# A minibinder against a Streptomyces AraC family regulator

A tryptophan sits on one strand of this target, an AraC family transcriptional regulator from Streptomyces, at a site rich in leucines and valines. The binder has 73 residues, forming three helices and a short strand.

Target sequence: MFDSPDLDLAPYGDIDMTKYVRRSYCSWNDAGQSLLVQCFAHARQVENLLLPGTSDLHLVLCTAGRAVMHVGSEGSSTRRRWTAGRLELMVPGRSTARSYVAASALSTVQVHPRTPS

Starting binder: MSEEERELLRNLGGVMRMSHEAYERFKEVEGEEAASEPIPMDIEELLEFFRKYGGPSEDQVRRYREALYRLLQ

Predicted starting complex, target first:
């Protein structure tokens, strides 16, 4: 399942990346079929960008940039600092709404670890 | 794929499997309601979470970050 790009990208397929977040894609059909690595170049400024929950747990690494990000989920919101080297754990099924104005352009990378059964 | 790339991907997969196992233990210990709460965002908070629930060590997380940087070059 993770070696099927369409299925592995379904949560991100409906996001209007031209409006809020620039999507980058990295496939590993050559990588043993158990990992999906996705790279994102983010818009400098976004408001209420919905990041849909995926079916898997994954880690998000900030590879460049700096921002204070407001993360909202189900009636609550928090502030997170994102700088290069920061890592965030994303739990299965959790959708978030994110808002920020980046002090410098953000880049992130995710690894999705599951091979769907 | 080179042997270096294969080893880097093995490191990534191992860390992700251990992270998943830690999350499952977190749910078992704290209950499903706790699992709906935000997970720590900074590296120190994440490492404490992993230490508490049997996830990757600090060294394994460091190697994970290094592997990602190398794969993306």
């Amino acid at each position: 399942m993770f070696d099927s790009p369409d299925l592995d990208l379904a949560p991100y397929g409906d996001i209007d990346m031209t409006k809020y977040v620039r999507r980058s894609y990295c496939s590993w059909n050559d990588a043993g079929q158990s990992l999906l690595v996705q790279c994102f170049a983010h818009a400098r400024q976004v408001e209420n960008l919905l990041l849909p929950g995926t079916s898997d747990l994954h880690l998000v690494l900030c590879t460049a940039g700096r921002a204070v990000m407001h993360v909202g989920s189900e009636g609550s919101s928090t502030r997170r600092r994102w700088t290069a080297g920061r890592l965030e754990l994303m739990v299965p099924g959790r959708s978030t709404a994110r808002s920020y104005v980046a002090a410098s352009a953000l880049s992130t990378v995710q690894v999705h670890p599951r091979t769907p059964s | 794929m080179s042997e270096e790339e294969r080893e880097l991907l093995r490191n990534l997969g191992g860390v992700m499997r251990m992270s998943h196992e830690a999350y499952e233990r977190f749910k078992e210990v704290e209950g499903e309601e706790a699992a709906s709460e935000p997970i720590p965002m900074d590296i120190e908070e994440l490492l404490e979470f992993f230490r508490k629930y049997g996830g990757p060590s600090e060294d394994q997380v460091r190697r994970y970050r290094e592997a990602l940087y190398r794969l993306l070059q």

All structures and outcomes here are computed, and none has been confirmed by experiment. Each variant mutates the best design so far and is compared with it.

## The first helix and the following loop

Problem. Binder M16, in the first helix, nestles among target H58, L59, V111 and P113. Does M16V leave predicted binding better or worse?

Solution. Much worse, and the starting design stays. No reliable complex emerges, probably because short, branched valine cannot fill the space that flexible methionine reaches.

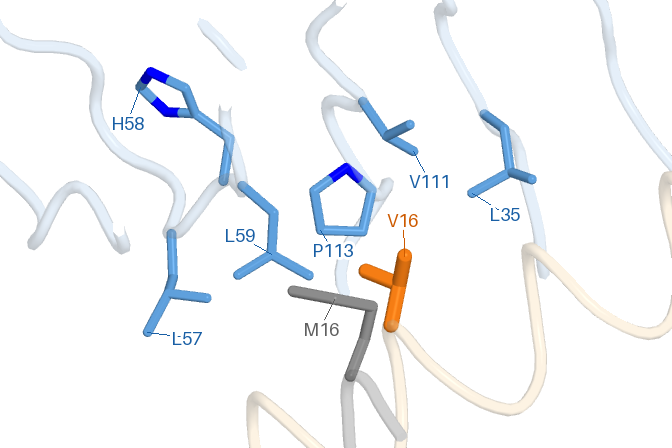
M16V beside target H58, L59, V111 and P113, with the old side chain gray, the new one orange and target residues blue. In every panel, a dashed line is a polar contact in that particular model; the text goes by what most predictions agree on, which may be fewer bonds.

Problem. Binder loop residue E37 makes a backbone hydrogen bond to target R94. Rank E37S against the starting design: which is predicted to bind more strongly?

Solution. Neither; they look equivalent, so E37 stays. Serine holds no lasting contact, which suggests that the bond contributes little.

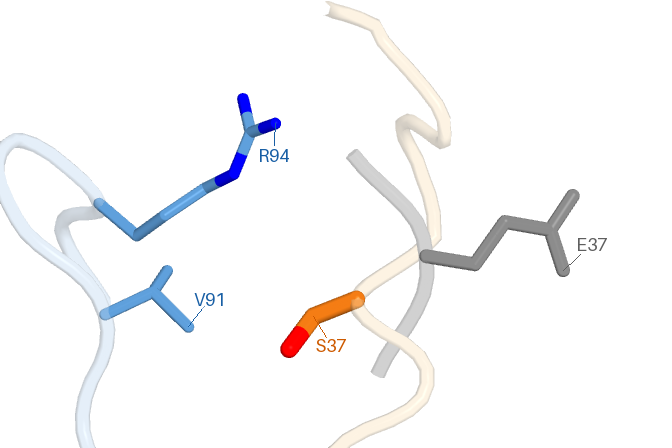
E37S near target V91 and R94.

## The second and third helices

Problem. Binder I43, in the second helix, rests against target L87. Is I43A expected to increase affinity?

Solution. Yes, an increase is expected, and I43A is carried forward. Alanine makes no consistent contact, but binder R10 gains a salt bridge with target D30. Removing bulk may let the binder settle differently.

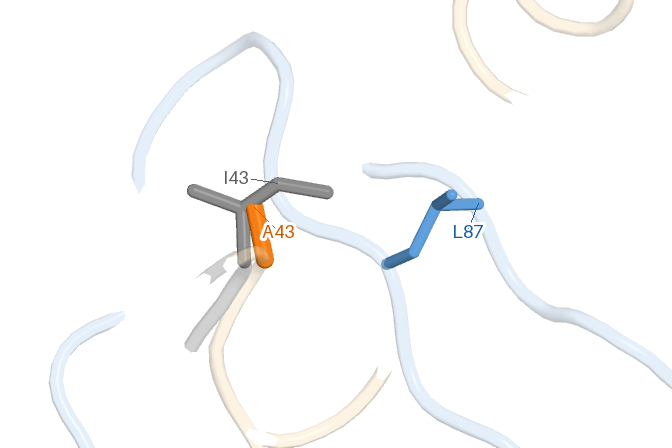
I43A beside target L87.

Problem. Binder R65, in the third helix, lies against target L61 and hydrogen-bonds to the backbone of target G85. Does R65T leave predicted binding better or worse?

Solution. Far worse, so R65 stays. Threonine still touches L61 but loses the hydrogen bond, presumably for lack of reach. It is also a poorer helix former.

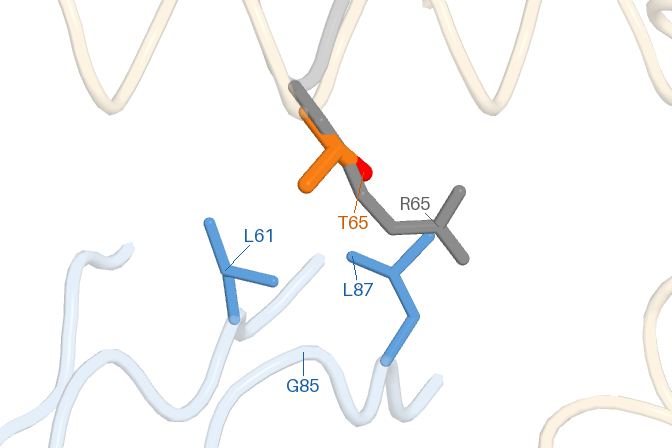
R65T among target L61, G85 and L87.

## Across the helices, strand and loop

Problem. Binder S19 in the first helix grazes target L57, L59 and L89, strand residue P40 has no stable contact, and third-helix V61 brushes target L87. Rank the variant with S19A, P40A and V61I against the best design so far.

Solution. They look equivalent in the prediction, and none is kept. Binder A40 gains a backbone hydrogen bond to target R80 and touches M90, while binder E44 forms a salt bridge with target R86. Binder A19 and I61 remain marginal. Extra contacts evidently need not bring a net gain.

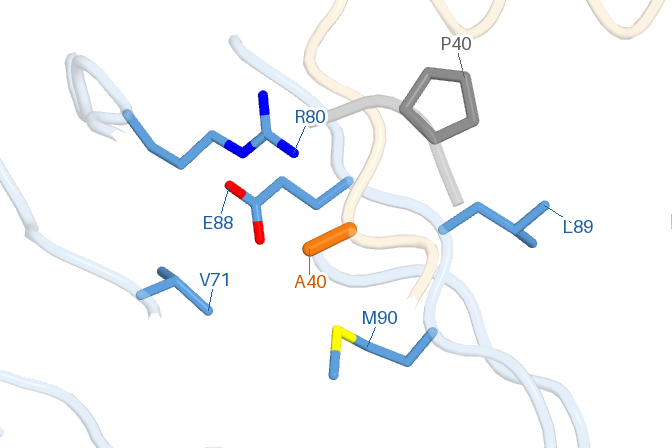
P40A near target R80, E88, L89 and M90, with the old binder laid onto the new pose.

Problem. In the first helix, binder L12 contacts target L35, and binder Y23 contacts target L57, V91 and P92. Third-helix L71 touches target Y25. Are L12P, Y23W and L71F together expected to increase affinity?

Solution. No; a large decrease is expected, and all are dropped. The complex cannot be modelled convincingly. Helix-breaking proline is a natural suspect, but either larger aromatic ring could also be responsible.

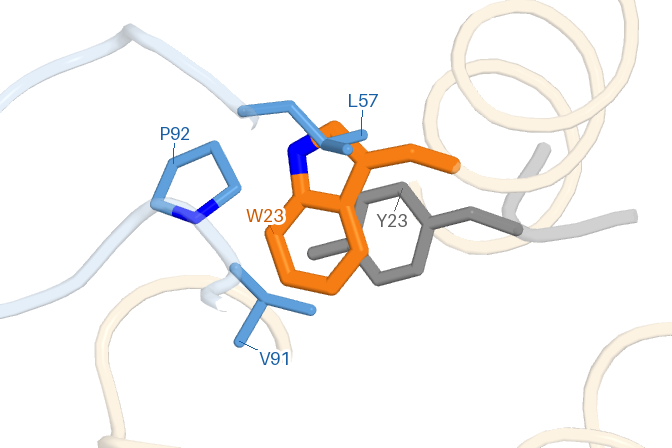
Y23W beside target L57, V91 and P92.

Problem. With I43A in place, binder E37 only skims target R94. Does E37S now leave predicted binding better or worse?

Solution. Better, and S37 is carried forward. Serine skims R94 too, so the contacts do not explain the gain. The same mutation was neutral earlier, so its effect may depend on the background.

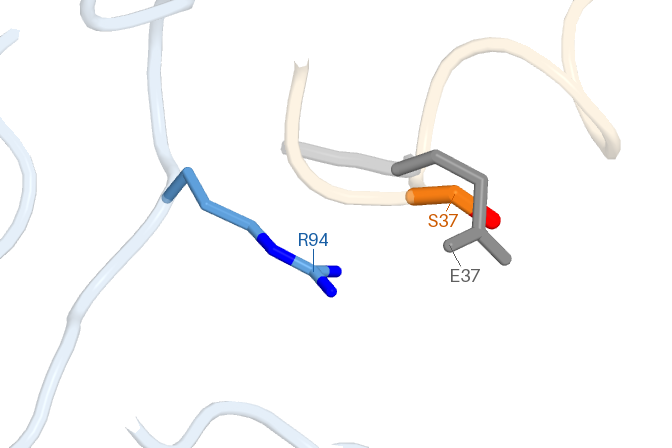
E37S beside target R94, in the binder carrying I43A.

Problem. Binder L9, in the first helix, leans on target W28, loop residue S37 grazes target R94, and second-helix F50 has no regular target contact. Rank the variant with L9A, S37T and F50L against the best design so far.

Solution. The variant is predicted to be stronger, and all three mutations are kept. Binder A9 still meets W28, T37 lightly touches target R80 and V91, and L50 makes no steady contact. The pose shifts: binder P38 gains a backbone hydrogen bond to R80 and settles against target E88 and M90. Binder I39, L46 and Y64 lose contact with target V91, L89 and L59, respectively. The better-seated loop may explain the gain, but no single mutation can be credited.

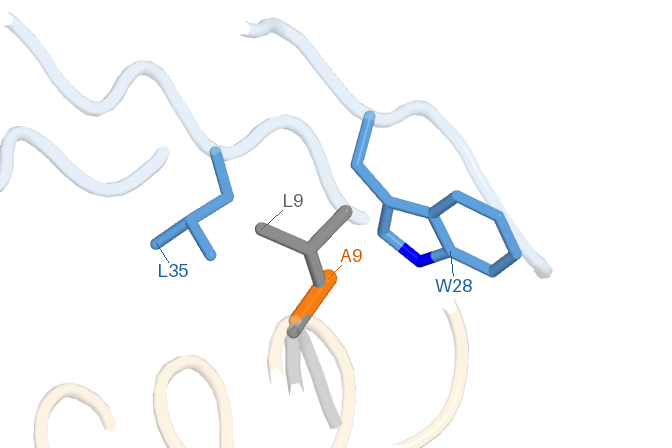
L9A beside target W28 and L35.

Problem. Binder G13, in the first helix, just reaches target L35. Is G13L expected to increase affinity?

Solution. No; a large decrease is expected, so glycine stays. Leucine contacts target W28, Q33 and P113, and the pose shifts. Despite new contacts, including the R10 salt bridge to target D30, binder P38 loses its hold on target R80, E88 and M90. The added bulk probably levers the binder out of position.

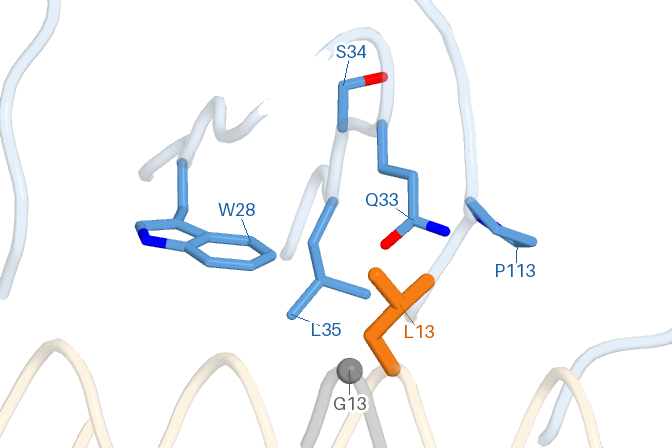
G13L among target W28, Q33, L35 and P113.

Problem. Binder L12 contacts target L35, and binder A43 grazes target G85 and L87. Binder P38 touches target E88, M90 and T96, with a backbone hydrogen bond to R80. Do L12I, P38V and A43Q together leave predicted binding better or worse?

Solution. Worse, and none is kept. Binder I12 adds contact with target V111, and Q43 touches target R86 and hydrogen-bonds to the L87 backbone. However, V38 only brushes target V91 and R94, the pose shifts, and binder I39 loses its backbone hydrogen bond with target L89. Disturbed strand pairing is a plausible cause, though the mutations cannot be separated.

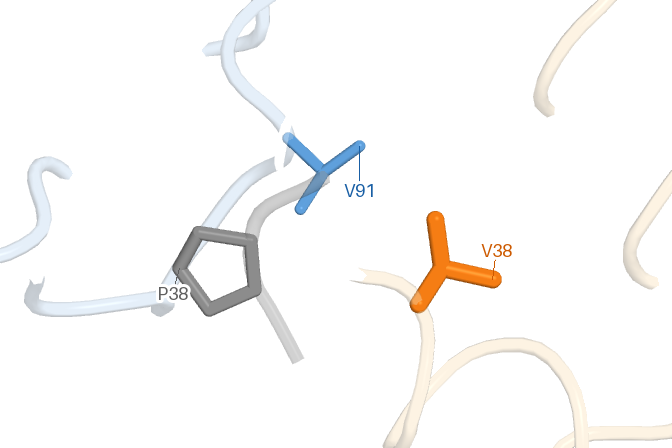
P38V near target V91, with the old binder laid onto the new pose.

## The outer helices and the target's hydrophobic face

Problem. Binder L71, in the third helix, now sits against target L61 and V109. Rank L71I against the best design so far.

Solution. Predicted binding is about equal, so L71 stays. Isoleucine keeps the same partners, although binder P38 loses contact with target E88. This patch seems to accept either hydrophobic shape.

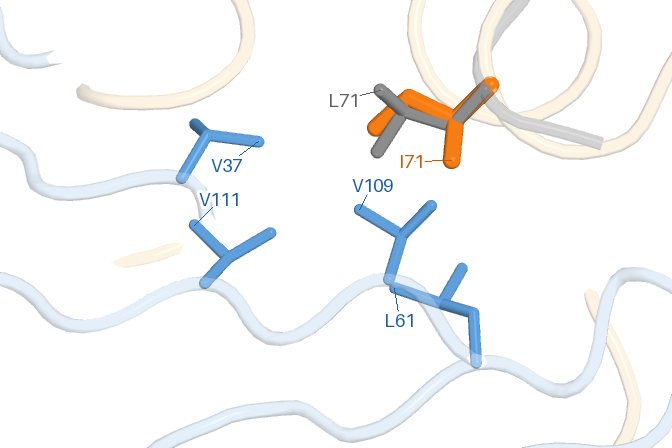
L71I beside target L61 and V109.

Problem. Binder A9 rests on target W28. Is restoring leucine with A9L expected to increase affinity?

Solution. No change is expected, and A9 stays. Leucine reaches target C26 and L35 as well as W28, to no apparent benefit. This suggests that L9A was not the main source of the earlier gain.

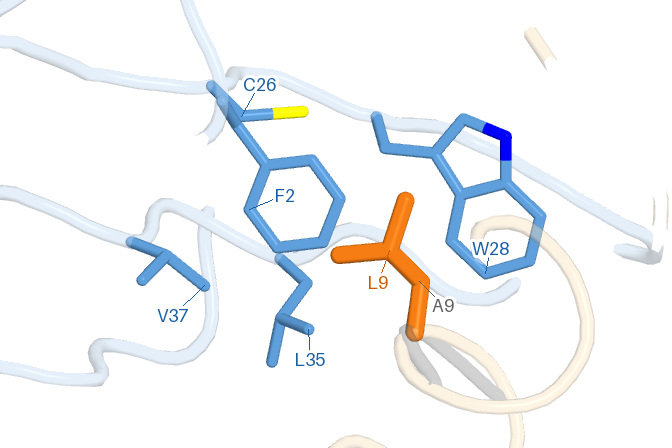
A9L among target C26, W28 and L35.

Problem. Binder Y23 lies across target L57, V91 and P92. Does Y23R leave predicted binding better or worse?

Solution. Worse, so Y23 stays. Arginine retains L57 and V91 but loses P92. Binder S19 gains contact with target L89, while binder I39 loses its packing there and P38 leaves target E88. A flexible, charged chain probably covers this nonpolar patch less well than tyrosine's ring.

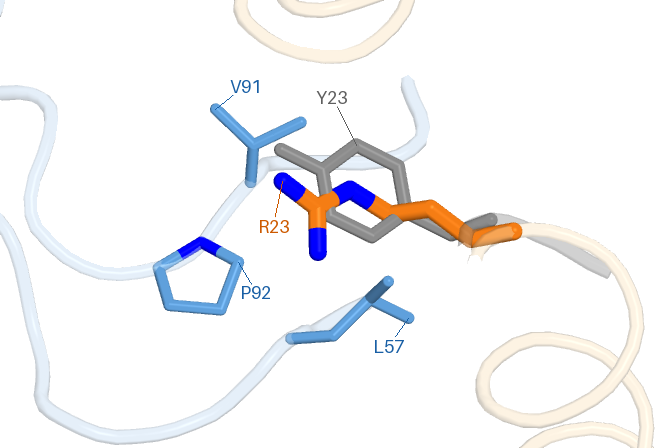
Y23R beside target L57, V91 and P92.

Problem. Binder M1, at the start of the chain, contacts target W28, which first-helix R6 only grazes. Second-helix L46 contacts target L59 and L87. Rank the variant with M1F, R6T and L46V against the best design so far.

Solution. The best design so far is predicted to bind far more strongly and is retained. The variant finds no dependable pose. Shortening L46 could leave a gap, and threonine and valine suit helices poorly, but the cause is not isolated.

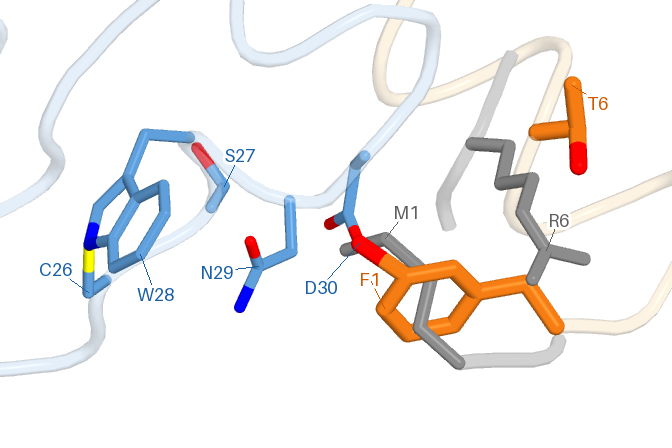
M1F and R6T near target C26, W28 and D30.

Problem. Binder R6 makes only slight contact with target W28. Is R6F expected to increase affinity?

Solution. No change is expected, and R6 stays. Phenylalanine does settle against the tryptophan, but added contact at this edge seems to be worth little.

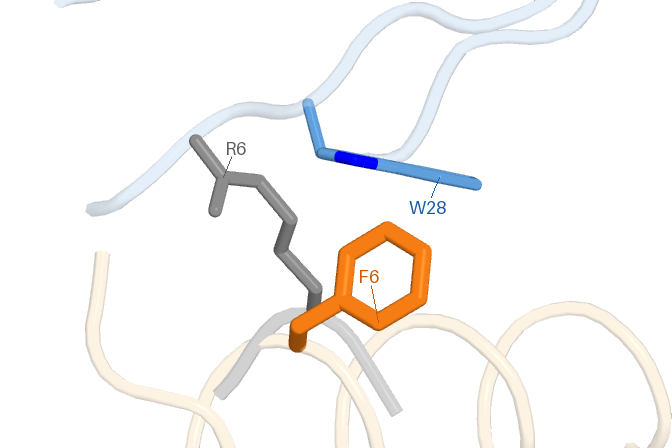
R6F beside target W28.

Problem. Binder L12 presses against target L35. Does L12Q leave predicted binding better or worse?

Solution. Much worse, so L12 stays. No trustworthy pose is found, probably because a polar amide is costly to bury against leucine. The variants carrying proline or isoleucine here also fared worse, though both had other mutations.

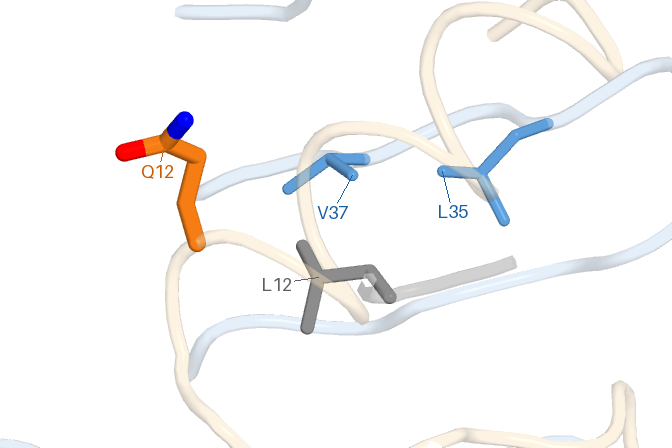
L12Q near target L35 and V37, with the variant laid onto the earlier design's pose.

## The whole interface

The overall best design carries L9A, E37T, I43A and F50L. It is predicted to bind far better than the start, with a confidently modelled interface.

Final binder: MSEEERELARNLGGVMRMSHEAYERFKEVEGEEAASTPIPMDAEELLEFLRKYGGPSEDQVRRYREALYRLLQ

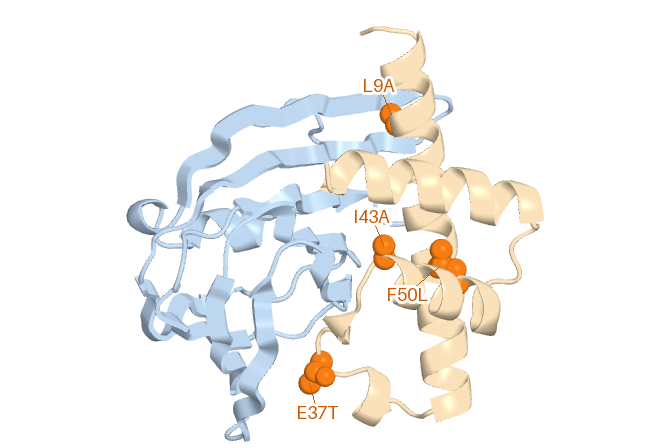
The final complex, with the target pale blue, the binder pale orange and side chains that differ from the start as orange spheres.

The predictions favor a first helix with leucine at 12 against target L35, a long hydrophobic side chain at 16 among target H58, L59, V111 and P113, and tyrosine at 23 over target L57, V91 and P92. They favor leaving G13 small and prefer alanine to isoleucine at 43.

In the favored pose, binder P38 sits against target R80, E88 and M90, and binder I39 and M41 pair their backbones with target L89 and L87. Binder D42 and E45 form salt bridges with target R86, while binder L46 covers target L59 and L87. At binder 71, leucine or isoleucine suits target L61 and V109. Arginine was preferred to threonine at binder 65, although it is not among the final pose's main contacts.

The predictions argue against shortening M16, making position 12 polar, placing a charge at 23 or adding bulk at 13. Larger hydrophobic side chains at binder 6 or 9 touch the target more around W28 but bring no predicted gain.